# A nanobody against a Nocardia DUF4254 protein

The target was a DUF4254 domain-containing protein from Nocardia.

Target sequence: MKVSSDDVVGSAGSGATRRAEPARLLPGRDLILAAVRGLPHDDHPLLDAAGELAVLHELRERTPLSEAAALERRRTRLMRAIDRWAILAAPVPHAAADEHCETLGGLVDRMAGHSAQAFGALSGAPEAVYYDEWVRLDDLADSYQRLVDDLCAGVCRLPAHTY

Starting nanobody, numbered sequentially rather than by an antibody scheme: QVQLQESGGGLVQPGGSLRLSCAASGFTFRKYYMSWVRQAPGEGREWVSDITGKSGIKFYADSVKGRFTIARDNVKNTLYLLMDSLKSDDTAVYYCARRPGLFGRLLRFFDHWGQGTQVTVSS

Here is the predicted structure of the unmutated complex.
């Protein structure tokens, strides 16, 4: 299976000083996928954190477990930053909103992990490993998009989580 | 137009040091991951080091780890490679390369290359 090329560059937007629309405050799946692949994107706290998470997952593959504590602390800080941004960016949930089972930071972290594994597989792992990681990443991207849509519609709230 | 121009190569004795520079223009430098790749005489190209855009996270090939340091200045749009404890095996043309994403160290993922600068380590 060939890697699906996702050449989407960052969010639209010249000019920069214009207030973003509510839906653009939470980037869609294609922008998150580009970010976890390390592709250039416009400055955005969620995209910046997603890209850095993917790099940290690759660095962890090269770091002995005994030396990984600083990496894991940095990863946790990024997940918390994503969660704080989600609180600021999403509208207030409806009274009847259901609680989602996973934080946005946790979901993006899992996407970043699968992205790093998929690109590690391109470096020489069996093709089946590469394909499996891409399928999981694509499924997570769909889940991410549904969560963002539900958050923006006010029908979902995010769980509180201490990392 | 994307341009990458290396400089700072030269002749150096074993154990010596050199600092390579790569001036970048024609793109938003801080948004791109950058790499150094080298090619020894008669050999294929070998990835040496990566650095990410804004976060500055660094990766090294095992052959240079501990001896080489990659750095970038996102204000001056310049990539650096500080090479210490040079060995004859480090003799190569060193290329600055733009990396559009988080991929393995496969050469097909670099979309722009500089012209290279020669480093010669002679006894």
């Amino acid at each position: 299976m060939k890697v699906s090329s996702d050449d989407v560059v960052g969010s639209a937007g010249s000019g920069a000083t214009r207030r973003a629309e509510p839906a653009r405050l939470l980037p869609g799946r294609d922008l998150i996928l580009a970010a976890v692949r390390g592709l250039p994107h416009d400055d955005h706290p969620l995209l910046d954190a997603a890209g850095e998470l993917a790099v940290l997952h690759e660095l962890r593959e090269r770091t002995p477990l005994s030396e990984a504590a600083a990496l894991e602390r940095r990863r946790t800080r990024l997940m918390r930053a994503i969660d704080r941004w989600a609180i600021l960016a999403a509208p207030v949930p409806h009274a009847a909103a259901d609680e989602h089972c996973e934080t946005l930071g946790g979901l993006v972290d899992r996407m970043a992990g699968h992205s790093a594994q998929a690109f590690g597989a391109l470096s020489g792992a069996p093709e089946a490993v590469y394909y499996d990681e891409w399928v999981r990443l694509d499924d997570l991207a769909d889940s991410y998009q549904r969560l963002v849509d539900d958050l923006c519609a006010g029908v979902c709230r995010l769980p509180a989580h201490t990392y | 137009q994307v341009q990458l121009q290396e400089s700072g190569g030269g002749l150096v004795q074993p154990g010596g040091s050199l600092r390579l520079s790569c001036a970048a223009s024609g793109f938003t430098f801080r948004k791109y991951y950058m790499s150094w790749v080298r090619q020894a005489p008669g050999e294929g190209r070998e990835w040496v080091s990566d650095i990410t855009g804004k976060s500055g996270i660094k990766f090294y090939a095992d052959s240079v780890k501990g001896r080489f340091t990659i750095a970038r200045d996102n204000v001056k749009n310049t990539l650096y490679l500080l090479m210490d404890s040079l060995k004859s095996d480090d003799t190569a043309v060193y290329y600055c390369a733009r990396r559009p994403g988080l991929f393995g160290r496969l050469l097909r993922f670099f979309d722009h290359w500089g012209q290279g600068t020669q480093v010669t380590v002679s006894s």

All structures and binding outcomes here were predicted computationally, not measured at the bench.

## The CDR2 face and the middle of CDR3

Trial 1 made the edit S55G in the nanobody's CDR2, where the serine lay against E52 on a target helix. The variant was predicted to be a far worse binder than the starting design, which stayed in place. No reliable bound arrangement emerged, so the explanation is an inference: glycine removes a small contact and may also loosen the loop.

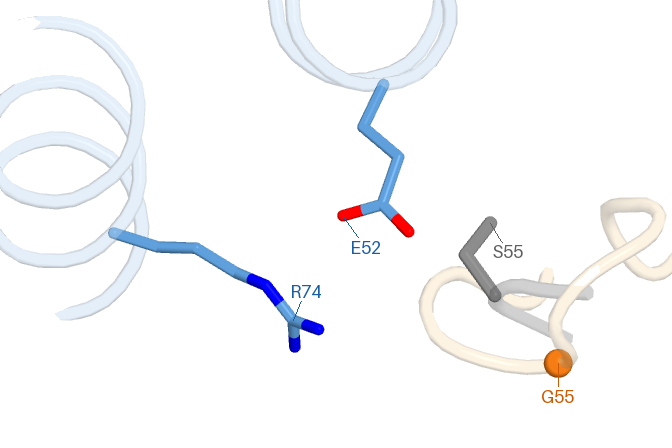
S55G beside target E52 and R74, with the old side chain in gray, the new residue in orange and the target's residues in blue. Each close-up shows one of several predicted models, with close polar atoms joined by dashes; the text follows the consensus of the predictions, so the two can differ.

Trial 2 combined G101S and F103N in CDR3. The glycine had grazed the target's R37, G38 and L39, and the phenylalanine had rested on its F119. Against the starting design, the computed effect on binding was strongly negative, and both edits were dropped. The variant could not be placed with confidence. Crowding at 101 or a polar group in place of the ring at 103 could have been responsible, but the trial did not separate them.

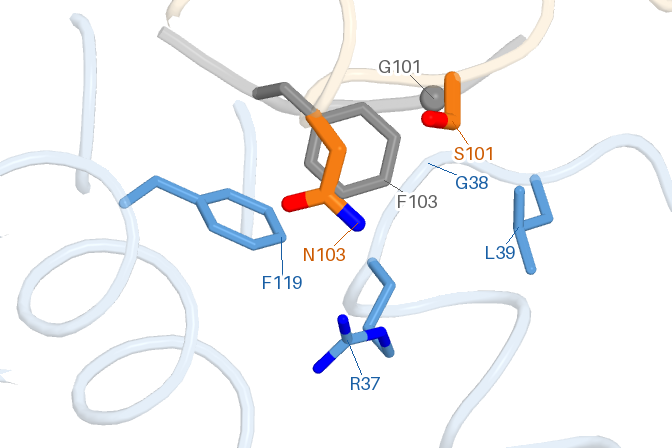
F103N and G101S with target R37, G38, L39 and F119.

Trial 3 paired F59Y in CDR2 with F109M in CDR3. F59 had covered target V55, E58, L59 and R62, whereas F109 had no consistent partner. On this prediction, the pair would make binding much weaker, so neither edit was kept. The new contacts were uncertain. A tyrosine hydroxyl may be costly to bury against that helix, although the methionine could also have disturbed CDR3.

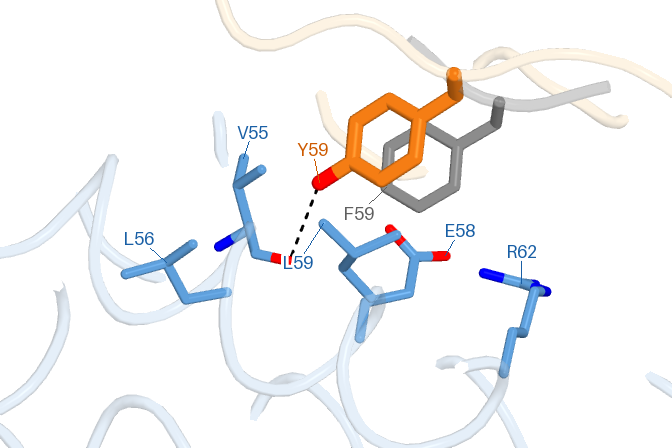
F59Y with target V55, L56, E58, L59 and R62.

Trial 4 tested L102I in CDR3. The leucine had made a main-chain hydrogen bond with the backbone of target R37 and nestled against that residue, A54 and V55. There was reason to expect far weaker binding, and the leucine stayed. The complex was poorly defined, but shape is a plausible cause. Isoleucine is similarly hydrophobic yet branches closer to the backbone, where it could upset both the packing and the hydrogen bond.

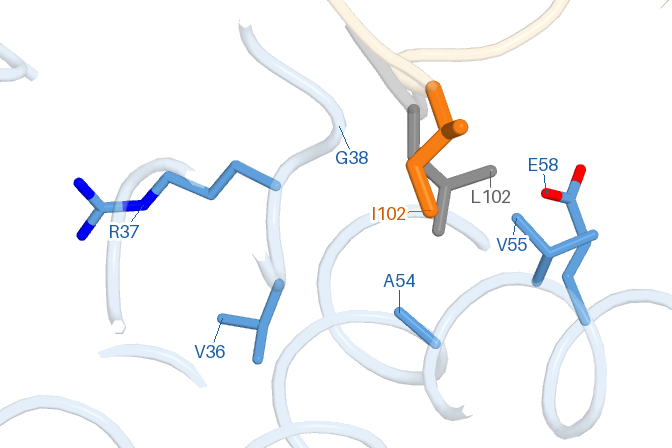
L102I among target V36, R37, G38, A54, V55 and E58.

Trial 5 made G101L alone, at the CDR3 glycine that skimmed target R37 through L39. According to the structural model, this greatly decreased binding, and it was not adopted. No convincing fit was found. The loop probably passed too close to the target to house a leucine, or needed backbone angles that suit glycine.

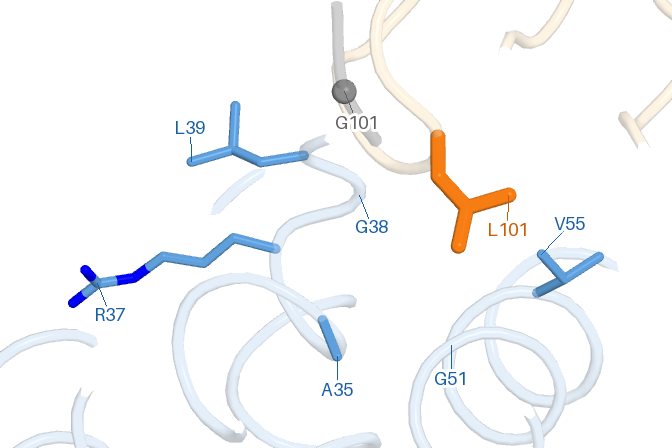
G101L with target A35, R37, G38, L39, G51 and V55.

Trial 6 repeated S55G, at the serine touching target E52, and added P100D in CDR3, where the proline had brushed target G38, L39 and P40. The prediction marked this as a far worse binder with no dependable pose, and the starting design remained the best so far. Because S55G had already done badly alone, the result said little about the aspartate.

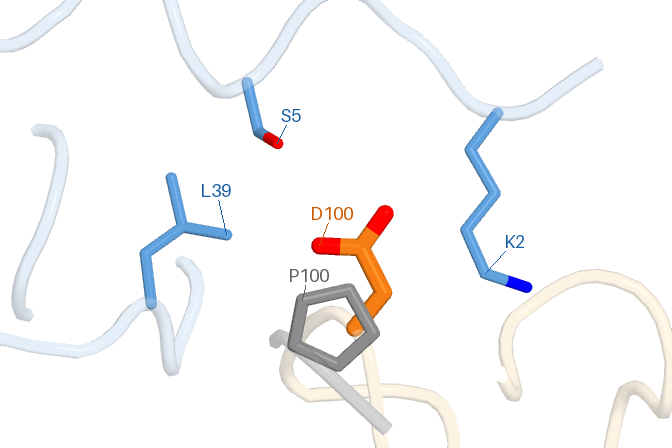
P100D with target K2, S5 and L39.

## CDR1 and the flanks of CDR2 and CDR3

Trial 7 introduced F109L, at the CDR3 phenylalanine that had no regular contact with the target. The variant was modelled as a worse binder than the best design so far and was set aside. Its placement was uncertain, and direct contacts did not explain the loss. The ring may have helped support the loop.

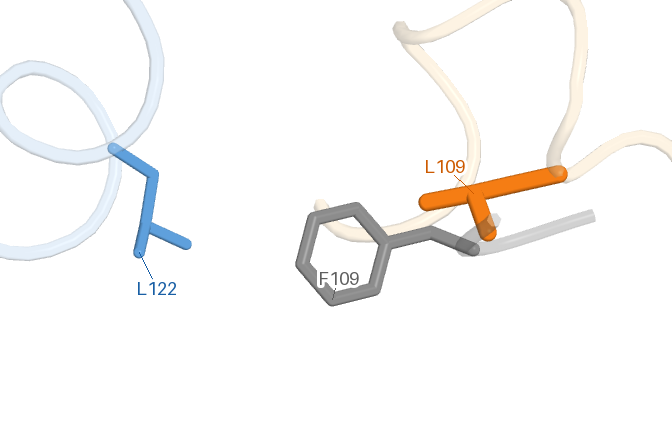
F109L with target L122.

Trial 8 changed two CDR1 neighbours through Y32P and Y33T. Y32 had leaned on target P40, and Y33 on target G38 and V55. Compared with the best design so far, computed binding fell sharply, so both tyrosines were retained. There was no trustworthy complex to inspect. Losing two broad rings presumably cost packing, and proline may have distorted the backbone, but neither edit could be singled out.

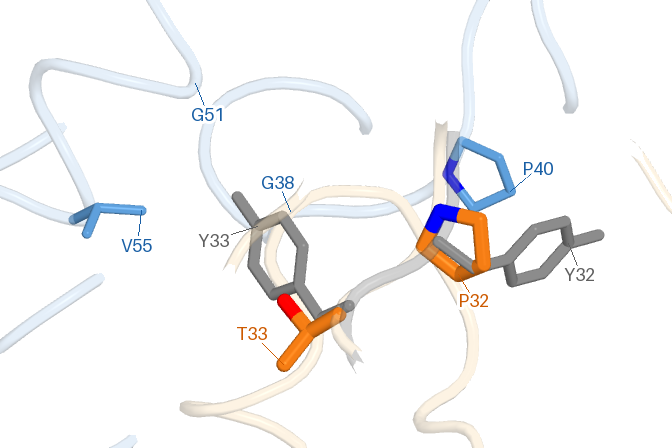
Y33T and Y32P laid onto the earlier design's pose, with target G38, P40, G51 and V55.

Trial 9 made R105N in CDR3. The arginine had formed a salt bridge with target E58 while sitting near the like charge of target R62. On this prediction, binding would be weaker, and the edit was discarded. The asparagine's contacts could not be established. A short, neutral side chain would give up the salt bridge, which may have outweighed any relief from repulsion.

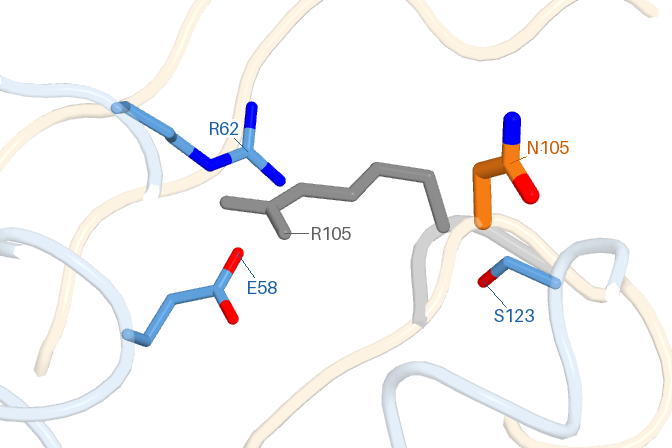
R105N with target E58, R62 and S123.

Trial 10 tested Y32L alone, replacing the CDR1 ring that lay on target P40. There was reason to expect much weaker binding, so the tyrosine stayed. Although the variant had no settled position, the result suggested that hydrophobicity alone was insufficient here. A flat aromatic face stacks on proline in a way that leucine cannot.

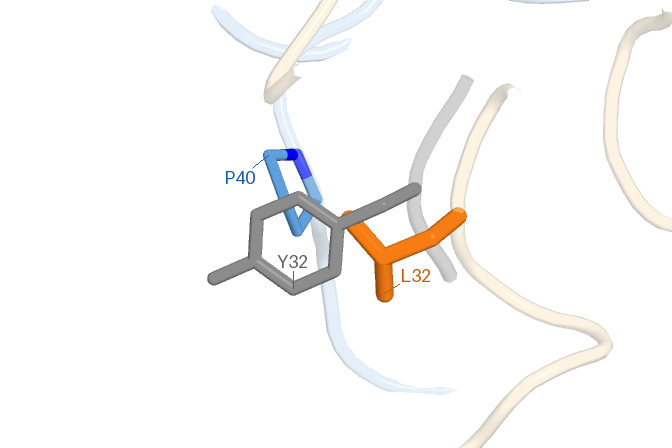
Y32L with target P40.

Trial 11 made I57L in CDR2, where the isoleucine touched target V55 and R74. The structural model indicated a large decrease in binding, again leaving the starting design in place. It offered no reliable new contacts. Moving the side chain's branch point may have spoiled a close fit to the helix or changed the local backbone preference.

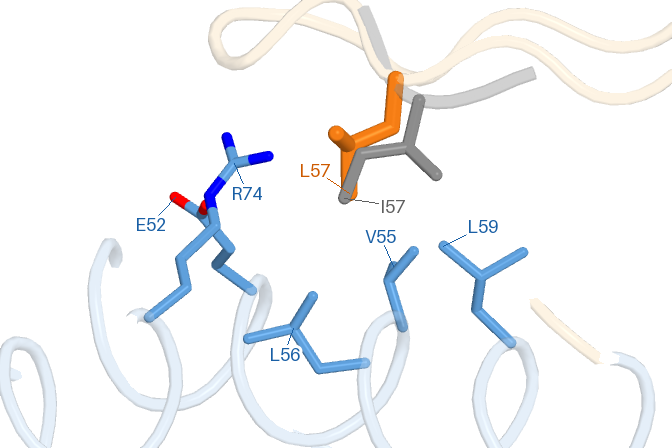
I57L with target E52, V55, L56, L59 and R74.

## Around the target's E58, D43 and D48

Trial 12 introduced F103P, at the CDR3 phenylalanine resting on target F119. The prediction marked it as a far better binder, and it became the best design so far. The proline itself only grazed target V55, E58 and F119. Elsewhere, binder I57 gained packing with target L56, and binder L102 with target G38 and E58, while the salt bridge from binder R105 to target E58 disappeared. The benefit was therefore probably indirect, with proline holding the loop in a shape that seated its neighbours better.

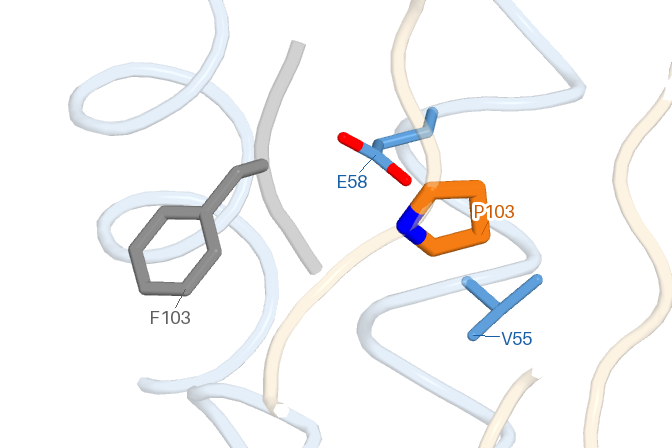
F103P with target V55 and E58, the old binder laid onto the new pose.

Trial 13 added R105D to the F103P design, in which this arginine no longer had a steady target partner. Against that design, the computed effect on binding was strongly negative, and the arginine was kept. The variant could not be positioned reliably, and no lost contact accounted for the result. One possibility is that the new negative charge was repelled by target E58.

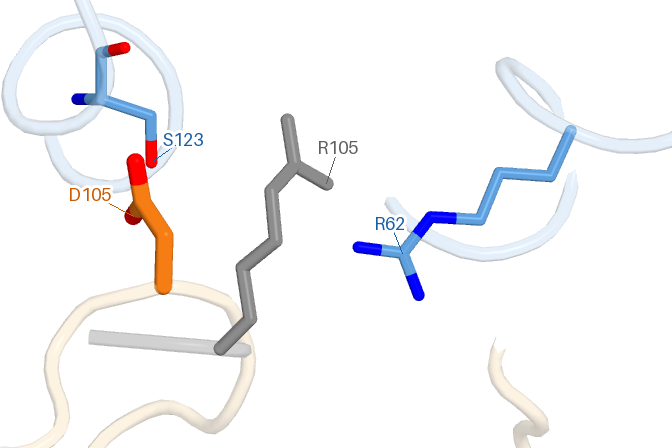
R105D laid onto the earlier design's pose, with target R62 and S123.

Trial 14 made K54H in CDR2, where the lysine formed salt bridges with target D43 and D48. On this prediction, binding would be far weaker, so the edit went no further. The bound geometry was unresolved. Histidine is shorter and mostly uncharged at neutral pH, which likely made it a poor partner for the two carboxylates.

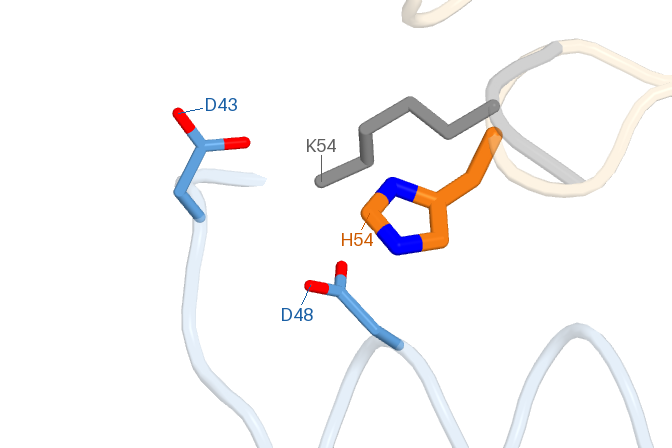
K54H laid onto the earlier design's pose, with target D43 and D48.

## The target's L122 helix and R37–P40 stretch

Trial 15 combined K58T in CDR2 with L106D in CDR3. The lysine had only brushed target L59, and the leucine had lain against target L122 and S123. There was reason to expect stronger binding, and both edits joined F103P in the best design so far. T58 made no persistent contact, D106 hydrogen-bonded to target S123, and binder R108 gained a hydrogen bond to the backbone of target L122. Polar interactions may have suited this part of the helix, though neither edit was tested alone.

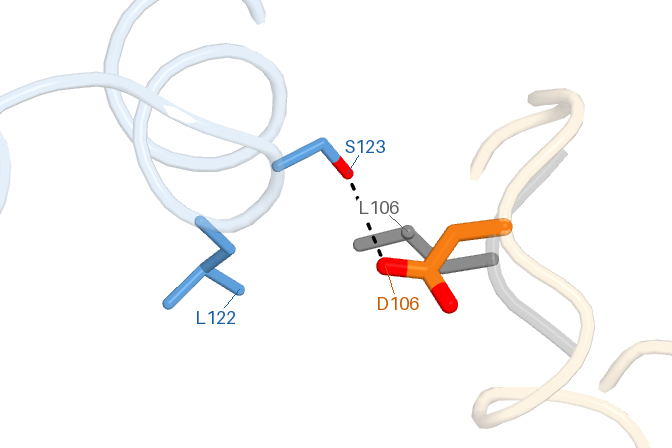
L106D with target L122 and S123.

Trial 16 tested P100L, at the CDR3 proline that by then lightly touched target G38 and L39. According to the structural model, it increased binding, and it was carried forward. The leucine settled against target L39 and P40. Binder L102 also reached target S115 and A116, and binder R105 hydrogen-bonded to the backbone of target S123. In exchange, binder K31, I57 and L102 lost packing with target P40, L56 and G38, respectively. The longer nonpolar side chain probably covered loop surface that proline had scarcely reached.

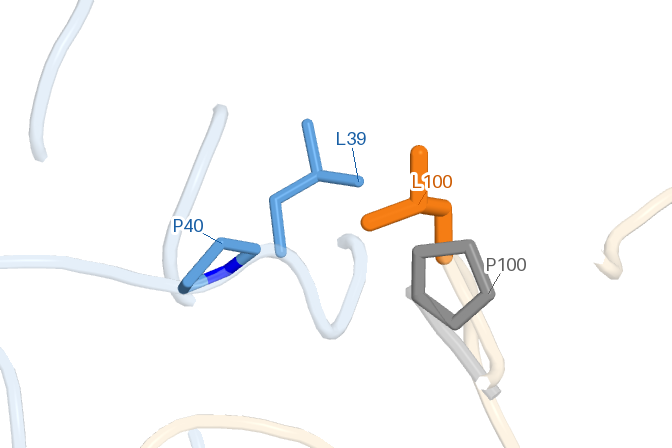
P100L with target L39 and P40.

Trial 17 paired R30K in CDR1 with L102D in CDR3. R30 had formed a salt bridge with target D43. L102 had kept its backbone hydrogen bond to target R37 and was surrounded by that residue, A54, E58, S115, A116 and F119. The variant was predicted to be a far worse binder, and both edits were rejected. It yielded no credible complex. Lysine preserves the charge at 30, so burying an aspartate near target E58 was the likelier cause, though the trial did not isolate it.

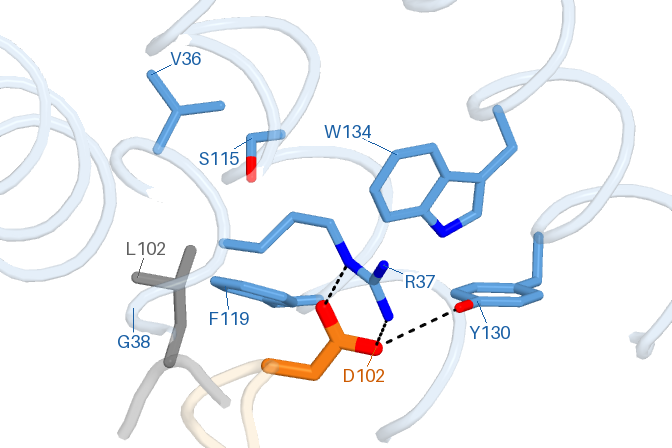
L102D with target V36, R37, G38, S115, F119, Y130 and W134.

## The interface as a whole

The best design overall carried K58T, P100L, F103P and L106D. It was predicted to bind far better than the start, with a confidently modelled interface.

Final sequence: QVQLQESGGGLVQPGGSLRLSCAASGFTFRKYYMSWVRQAPGEGREWVSDITGKSGITFYADSVKGRFTIARDNVKNTLYLLMDSLKSDDTAVYYCARRLGLPGRDLRFFDHWGQGTQVTVSS

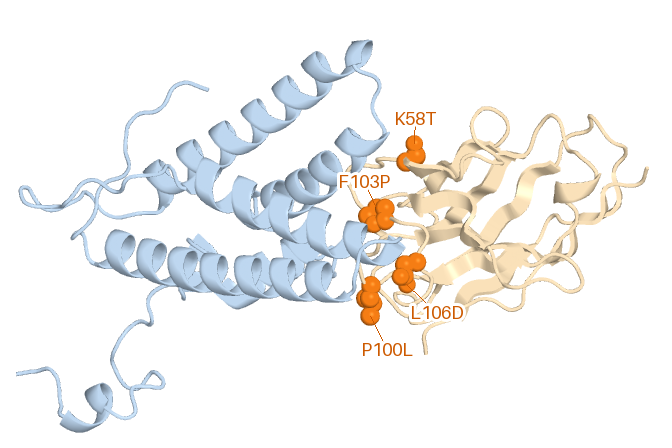
The final complex, with the target in pale blue, the binder in pale orange and the side chains that differ from the start as orange spheres.

The predictions favored a closely fitted nonpolar centre. Binder Y33, T52, I57 and F59 gathered around target V55, while binder L102 sat between the target's helices and paired its backbone with that of target R37. The target's L39–P40 loop was best served by an aromatic ring at binder position 32 and a leucine at 100. Within CDR3, glycine at 101 and proline at 103 were preferred, probably for the loop shape they allowed.

Around that centre, the models favored long, positively charged side chains facing the acidic patch: binder R30 with target D43, binder K31 with target D42, and binder K54 with target D43 and D48. Along the target's F119–S123 stretch, the final design used mixed chemistry. Binder R105 hydrogen-bonded to the backbone of target S123, binder D106 now lay against target L122, and binder F109 covered target F119 and L122.

The predictions argued against removing the binder's positive charge at 54 or 105, adding bulk at 101, putting glycine at 55, or replacing the rings at 32 and 109 with leucine. Even exchanging leucine and isoleucine at 57 or 102 carried a large predicted cost, so at those positions this target appeared to need a particular side-chain shape as well as hydrophobicity.